The nanobody studied here covers a patch of strands and loops on the biotin carboxyl carrier protein of acetyl-CoA carboxylase from an Elusimicrobiota bacterium. On this surface, hydrophobic side chains lie among charged lysines and glutamates.

Target sequence: MISLEELKKYIDFLSTTDIEELEIVSPDGEKILLKRRELLNIPAPTQETLNVKKETIEAKIEQQTEEKKEFIITSPMVGKFLLSVSQDHPPFIFVGMKVKQGQKVAIIETMRMFRDVVSQKNGVVKKILVEDGQFVEYKQPLIVLELEEEEKEKV

Starting nanobody: QVQLVESGGGLVQAGGSLRLSCTASGYTSGIYLMAWYRQAPGKERELVAAILDSGYTDYADSVKGRFTISRDNTKNTVSLQMDSLKPEDTAVYYCNAGRDLPRTGGVTSFWGQGTQVTVSS

Structure prediction before any mutation:
């Protein structure tokens, strides 16, 4: 039987971390599952991060935001998003992969047809916004690219 | 959990304007994508506009030039300014947010309850 005092310690511990779910197994074989209902991301790291930024610090340090351009590849039709031709094949893309304009990056499947999703830009896959096999809607964002530089001239 | 609350819907005459607003609350750290979708009676839901945390925007062709999406990253609020409204813009408008899942590189999606926009002639 787990004691209340031990339980309190674990609850207090959980409130100071980003752990969302904690399972405690006592020597007696008892199990207690503690879940944070996503409320408690707050305490951690402490306040430095808050003040820090006084970013306001600015004076405007004239921060130069790197001008990285992004591009969203969206679904051309309603259907099922597929990252590969079949479950036995590797996916068309993965995060970090370079893709070129016109390159197939996914397929949208309906009962009547398949439609290729192609990249409109040269870039690097930054994020895949949907899961393989997920049903998607017309124009739904699917993939974010980070554009580096266009390939029309080499450095 | 992220809760999304839309506001600003209503009845307006054709040619008029409305501004929708949506605020995310709860565990809002890492919200990467915010978007508006709409669903008219008898039709499939469709994207209207999306905006990334970087400010990059994308619009459905049917609303380009009339609608403007914007967001406030410090308040996790997204707005949709709808100008030159037409009867075919009549729909329930839904707010959508995607929270980044750093361990998988994916995004978890959250939806609001929707707000009705009705455009009459």
């Amino acid at each position: 039987m787990i004691s209340l005092e031990e339980l309190k310690k674990y609850i207090d511990f959980l409130s100071t971390t980003d752990i969302e779910e904690l399972e405690i197994v006592s020597p007696d074989g008892e199990k207690i599952l503690l879940k944070r209902r996503e409320l408690l991301n707050i305490p951690a790291p402490t306040q430095e991060t808050l003040n820090v930024k006084k970013e306001t610090i600015e004076a405007k340090i004239e921060q130069q935001t790197e001008e990285k351009k992004e591009f969203i590849i969206t679904s051309p039709m309603v259907g099922k998003f597929l990252l590969s031709v079949s479950q036995d094949h590797p996916p068309f893309i993965f995060v970090g992969m370079k893709v070129k304009q016109g390159q197939k990056v996914a397929i949208i499947e309906t009962m009547r047809m398949f439609r290729d999703v192609v990249s409109q830009k040269n870039g690097v896959v930054k994020k895949i916004l949907v899961e393989d096999g997920q049903f998607v809607e017309y124009k739904q964002p699917l993939i974010v690219l980070e554009l580096e530089e266009e390939e029309k001239e080499k450095v | 959990q992220v809760q999304l609350v839309e506001s600003g819907g209503g009845l307006v005459q054709a040619g008029g304007s409305l501004r929708l607003s949506c605020t995310a609350s709860g565990y809002t750290s890492g919200i990467y994508l915010m978007a508006w979708y709409r669903q008219a009676p008898g039709k499939e839901r469709e994207l209207v506009a999306a905006i990334l945390d970087s400010g990059y925007t994308d619009y459905a062709d049917s609303v380009k030039g009339r609608f403007t999406i914007s967001r406030d990253n410090t308040k996790n609020t997204v707005s949709l300014q709808m100008d030159s409204l037409k009867p075919e813009d009549t729909a329930v408008y839904y707010c959508n947010a995607g929270r980044d899942l750093p361990r998988t590189g994916g995004v978890t999606s959250f939806w609001g309850q929707g707000t009705q926009v009705t455009v009459s002639s």

All structures and changes in binding described here are computed predictions, not experimental observations. Numbering is sequential along each chain, with no antibody scheme, and residues belong to the binder unless marked as the target's. Each step starts from the best design so far and is compared with it.

What happens when Leu52 in CDR2 is changed to Tyr? Predicted binding is greatly reduced. Leu52 rests against target Glu70, Ile72 and Val144, whereas the Tyr variant cannot be placed reliably. The larger, rigid ring may not fit there.

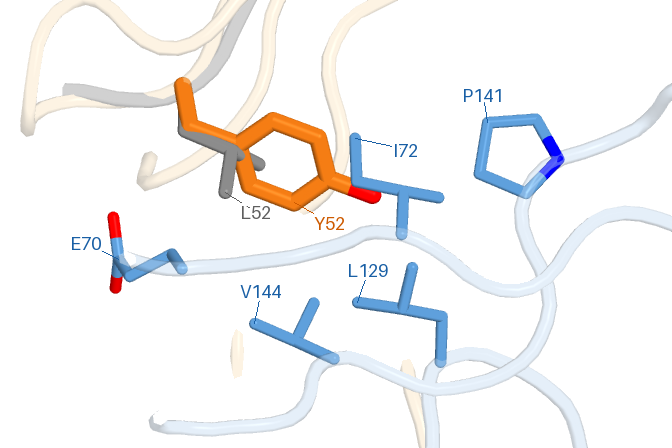
Leu52 to Tyr, with the old side chain gray, the new one orange, and target Glu70, Ile72, Leu129, Pro141 and Val144 blue. Each close-up shows one of several predicted models, with close polar atoms joined by dashes; the text goes by what most predictions agree on, which may be fewer bonds.

Does changing Tyr59 to Ser in CDR2 matter? Predicted binding is essentially unchanged, and Tyr stays. It only grazes target Lys139, while Ser makes no lasting contact and the binder shifts. So light a touch apparently contributes little.

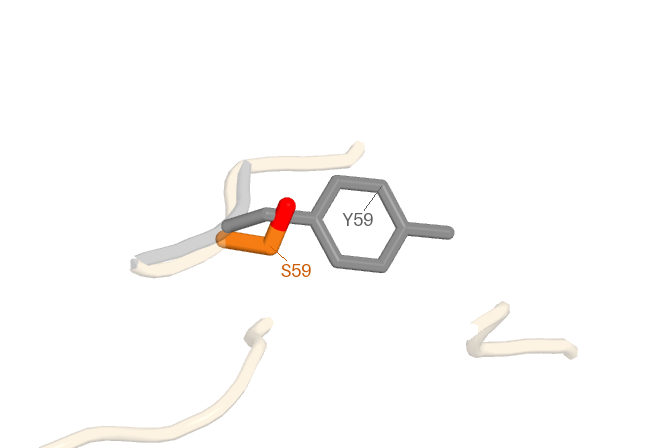
Tyr59 to Ser, with no target residue close enough to draw.

How do Leu52 to Phe and Tyr56 to His fare together in CDR2? They score far below the best design so far. Tyr56 lies along target Glu70, Phe71 and Ile72, beside the patch under Leu52, and the variant finds no convincing position. A ring at 52 is again suspect, although His56 could share the blame.

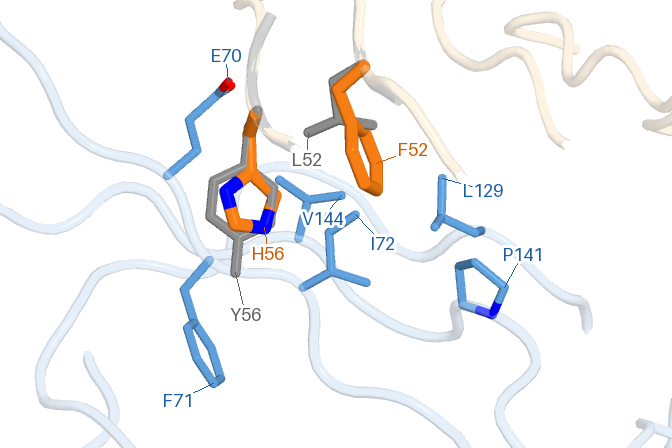
Leu52 to Phe and Tyr56 to His, overlaid near target Glu70, Phe71, Ile72 and Val144.

What about Tyr27 to Trp with Leu33 to Tyr in CDR1? This pair is expected to hurt badly. Tyr27 has no stable contact, and Leu33 just reaches target Leu129 and Pro141. With both enlarged, the binding arrangement is uncertain, and those sparse contacts do not explain so large a loss.

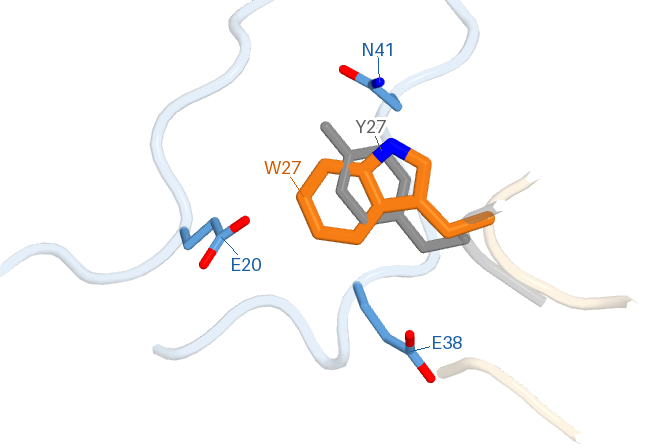
Tyr27 to Trp, overlaid near target Glu20, Glu38 and Asn41.

What comes of Tyr56 to Thr in CDR2 plus Thr108 to Lys in CDR3? Predicted affinity is much higher, and both swaps are carried forward. Thr56 gives up the ring's contact with target Phe71 but stays against target Glu70 and Ile72, adding a hydrogen bond to the glutamate. A short hydroxyl side chain plausibly suits this partly polar spot. Position 108 has no steady contact before or after, but its share cannot be separated.

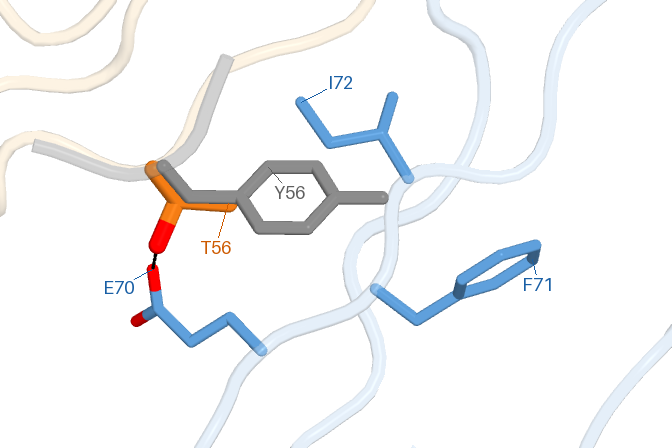
Tyr56 to Thr beside target Glu70, Phe71 and Ile72.

How does the design respond to Gly98 to Leu and Val107 to Ile in CDR3? The pair is predicted to stabilize the complex and joins the best design so far. Leu98 reaches target Leu129, where glycine had no side chain to offer, and Ile107 keeps valine's contacts with target Lys127 and Leu129. Elsewhere, Tyr32 picks up target Val144 and Leu52 picks up target Glu70. Covering more hydrophobic surface may explain the gain.

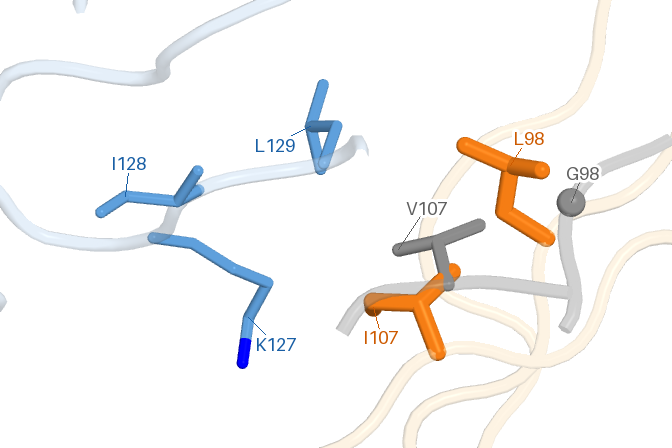
Gly98 to Leu and Val107 to Ile beside target Lys127, Ile128 and Leu129.

Suppose CDR3 takes Asp100 to Gln and Ile107 to Glu: what follows? Predicted affinity is far lower, so neither is kept. Asp100 forms a salt bridge with target Lys127, and Ile107 leans on that lysine and target Leu129. The variant has no trustworthy placement, but removing a charge pair and putting a carboxylate by a leucine could both be costly.

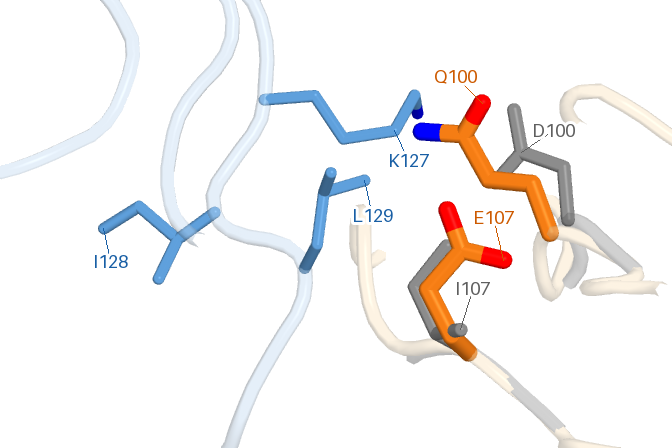
Asp100 to Gln and Ile107 to Glu, overlaid near target Lys127, Ile128 and Leu129.

What does Leu101 to Asp do in the same loop? It scores about level with the best design so far and is not adopted. Neither side chain holds a contact with the target, which probably explains why such different chemistry is tolerated.

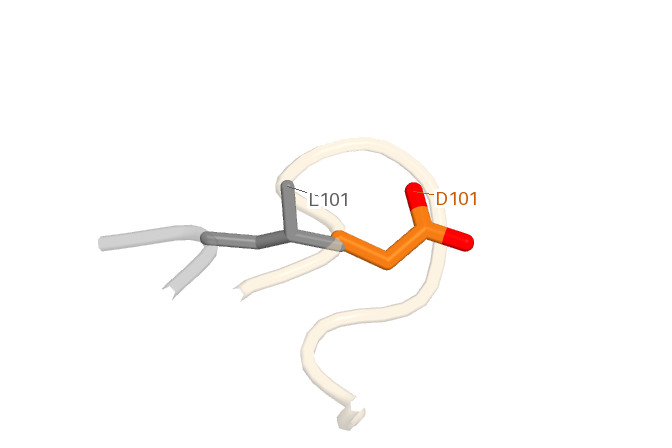
Leu101 to Asp, with no target residue within drawing range.

What is the effect of Thr56 to Ile together with Leu98 to Ile? These swaps are predicted to destabilize the complex greatly and are dropped. Ile56 still meets target Glu70 but has no hydroxyl for the hydrogen bond. Ile98 still meets target Leu129, with its branch closer to the backbone. The lost bond is the more visible cause, though the altered shape at 98 may also count.

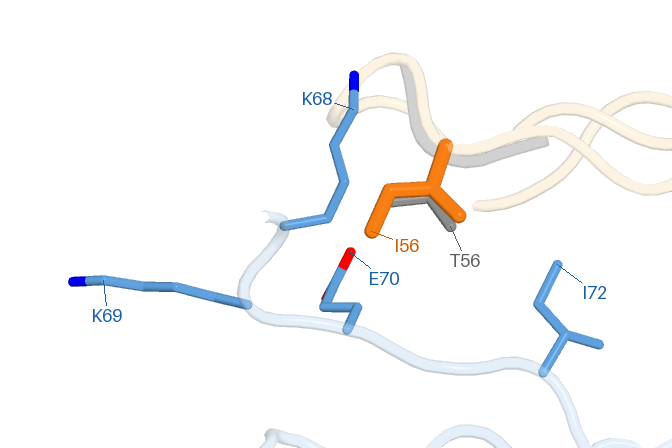
Thr56 to Ile near target Lys68, Lys69, Glu70 and Ile72.

How does Leu52 to Val compare? It scores below the best design so far, and Leu stays. Close contact with target Glu70, Ile72 and Val144 fades to a light touch as the binder moves. Taken with the aromatic swaps, this suggests that the site needs leucine's reach without the bulk of a ring.

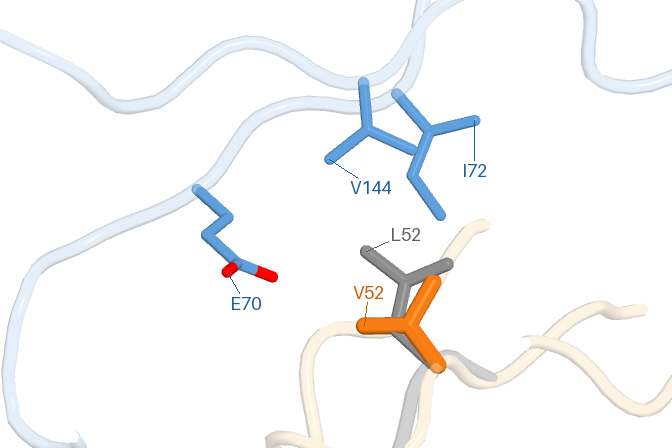
Leu52 to Val facing target Glu70, Ile72 and Val144.

Where do Leu98 to Thr and Asp100 to Gln lead? Predicted binding is sharply reduced, and the pair is discarded. The smaller, polar Thr98 hardly reaches target Leu129, while neutral Gln100 only brushes target Lys127, without a salt bridge. As the binder shifts, Ile107 gains target Val130, but Tyr32 loses target Val144 and Leu52 loses target Glu70. Either swap could drive the decline.

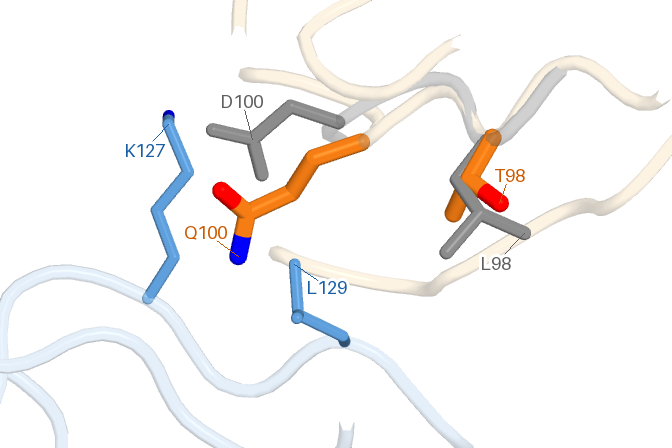
Leu98 to Thr and Asp100 to Gln beside target Lys127 and Leu129.

And what of Asp100 to Glu alone? Predicted affinity is about the same, so Asp remains. The longer Glu keeps the salt bridge to target Lys127, with a shift in the binder's position. Charge seems to matter more here than exact length.

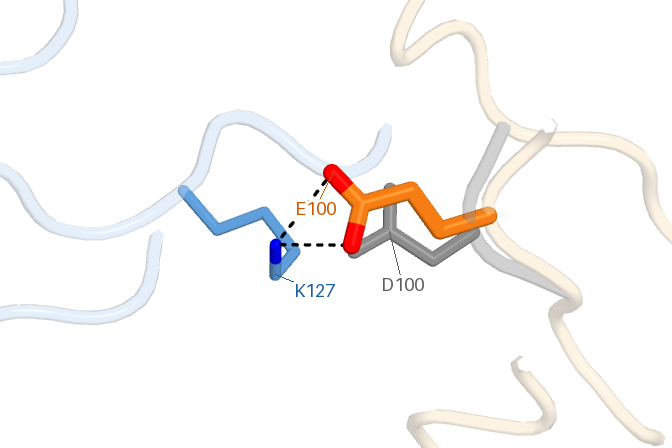
Asp100 to Glu beside target Lys127.

What results from Tyr32 to Asn in CDR1 with Gly55 to Ser in CDR2? The combination is expected to hurt severely and is left behind. Tyr32 spans target Lys127, Leu129 and Val144, while Gly55 makes no persistent contact. No reliable complex emerges for the variant. Small, polar Asn probably cannot replace the ring's broad face, though Ser55 might also strain its loop.

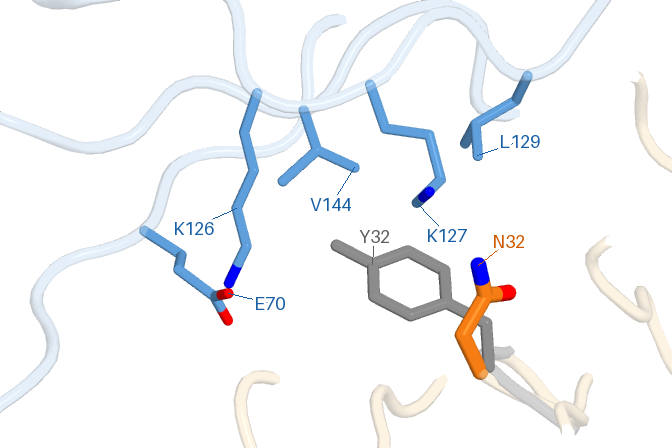
Tyr32 to Asn, overlaid near target Lys127, Leu129 and Val144.

How does CDR2 take Thr56 to Pro and Asp58 to Thr? The variant scores far below the best design so far. Pro56 touches target Glu70 without the hydrogen bond, and the binder shifts, bringing Asp53 close to that same negative charge. Thr58 sits more firmly on target Ile72 and Thr74 than Asp did, but this apparently cannot offset the lost bond and likely repulsion.

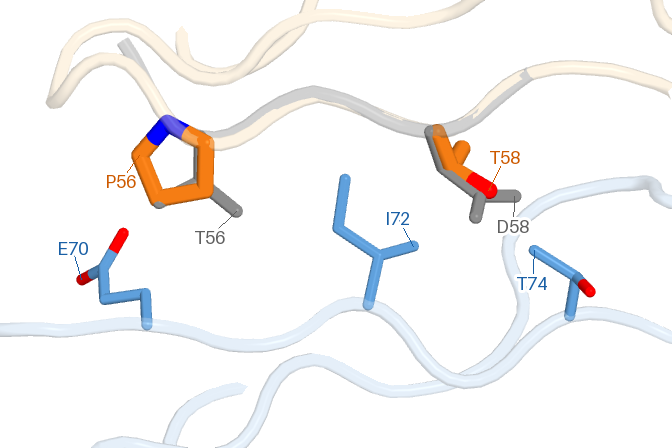
Thr56 to Pro and Asp58 to Thr near target Glu70, Ile72 and Thr74.

What does Thr56 to Lys do by itself? Predicted affinity is lower, and Thr is retained. In the shifted complex, Lys56 lies against target Glu70 and Ile72 but forms neither a hydrogen bond nor a salt bridge. This single swap supports a role for threonine's hydroxyl, and shows that neighbouring opposite charges need not pair.

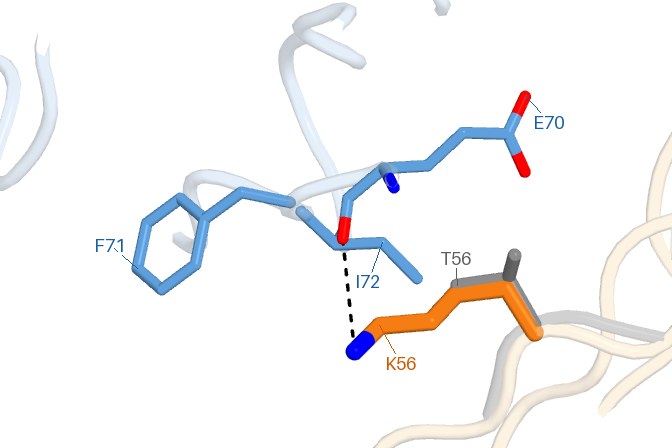
Thr56 to Lys beside target Glu70, Phe71 and Ile72.

What happens with Arg103 to Gly in CDR3? Predicted binding is improved, making this the best design so far. Neither residue has a sustained contact with the target, so the contacts do not explain the gain. A change in loop flexibility or overall charge is only a possibility.

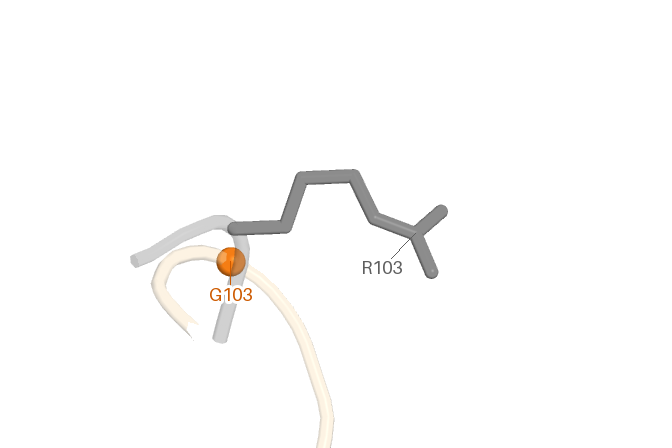
Arg103 to Gly, with no target residue near enough to show.

How do Gly105 to Asn and Ile107 to Val fare in CDR3? They leave predicted binding roughly unchanged and are not taken up. Gly105 skims target Glu131, whereas Asn105 meets target Val95 as the binder repositions. Val107 preserves the contacts with target Lys127 and Leu129, suggesting that either branched hydrophobic residue can serve.

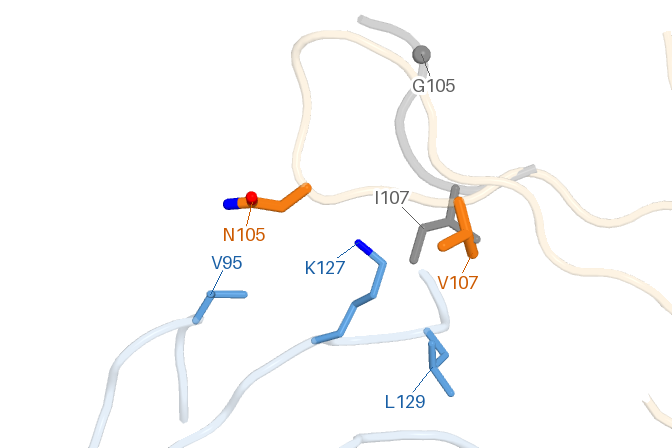
Gly105 to Asn and Ile107 to Val with target Val95, Lys127 and Leu129.

The best design overall carries Tyr56 to Thr, Gly98 to Leu, Arg103 to Gly, Val107 to Ile and Thr108 to Lys. It scores far above the starting nanobody, and its interface is modelled with confidence.

Final sequence: QVQLVESGGGLVQAGGSLRLSCTASGYTSGIYLMAWYRQAPGKERELVAAILDSGTTDYADSVKGRFTISRDNTKNTVSLQMDSLKPEDTAVYYCNALRDLPGTGGIKSFWGQGTQVTVSS

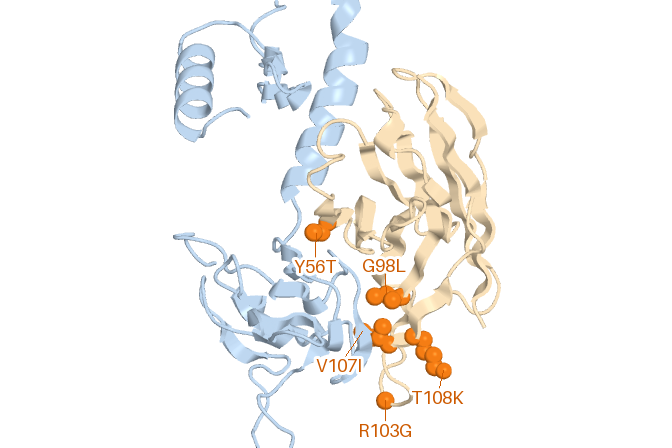
The final complex, with the target pale blue, the binder pale orange and the side chains that differ from the start as orange spheres.

For this target, the predictions favor hydrophobic cover with well-placed polar partners. Around target Lys127 and Leu129, that means Tyr at 32, Leu at 98, Ile or Val at 107, and Asp or Glu at 100 for the salt bridge, although the evidence for 32, 98 and 107 comes from paired swaps. Around target Glu70, Ile72 and Val144, they favor Leu at 52 and Thr at 56, whose hydrogen bond to the glutamate joins one from Ser54. Gly is preferred to Arg at 103, for unclear reasons. The final model also has salt bridges from Arg45 to target Glu137 and from Asp58 to target Lys139, and a backbone hydrogen bond from Leu47 to target Tyr138, none tested alone.

The predictions argue against rings or a shorter side chain at 52, and against losing the hydrogen bond at 56. With less certainty, they also discourage neutralizing 100, enlarging 27 and 33 together, or placing polar side chains at 32, 98 or 107.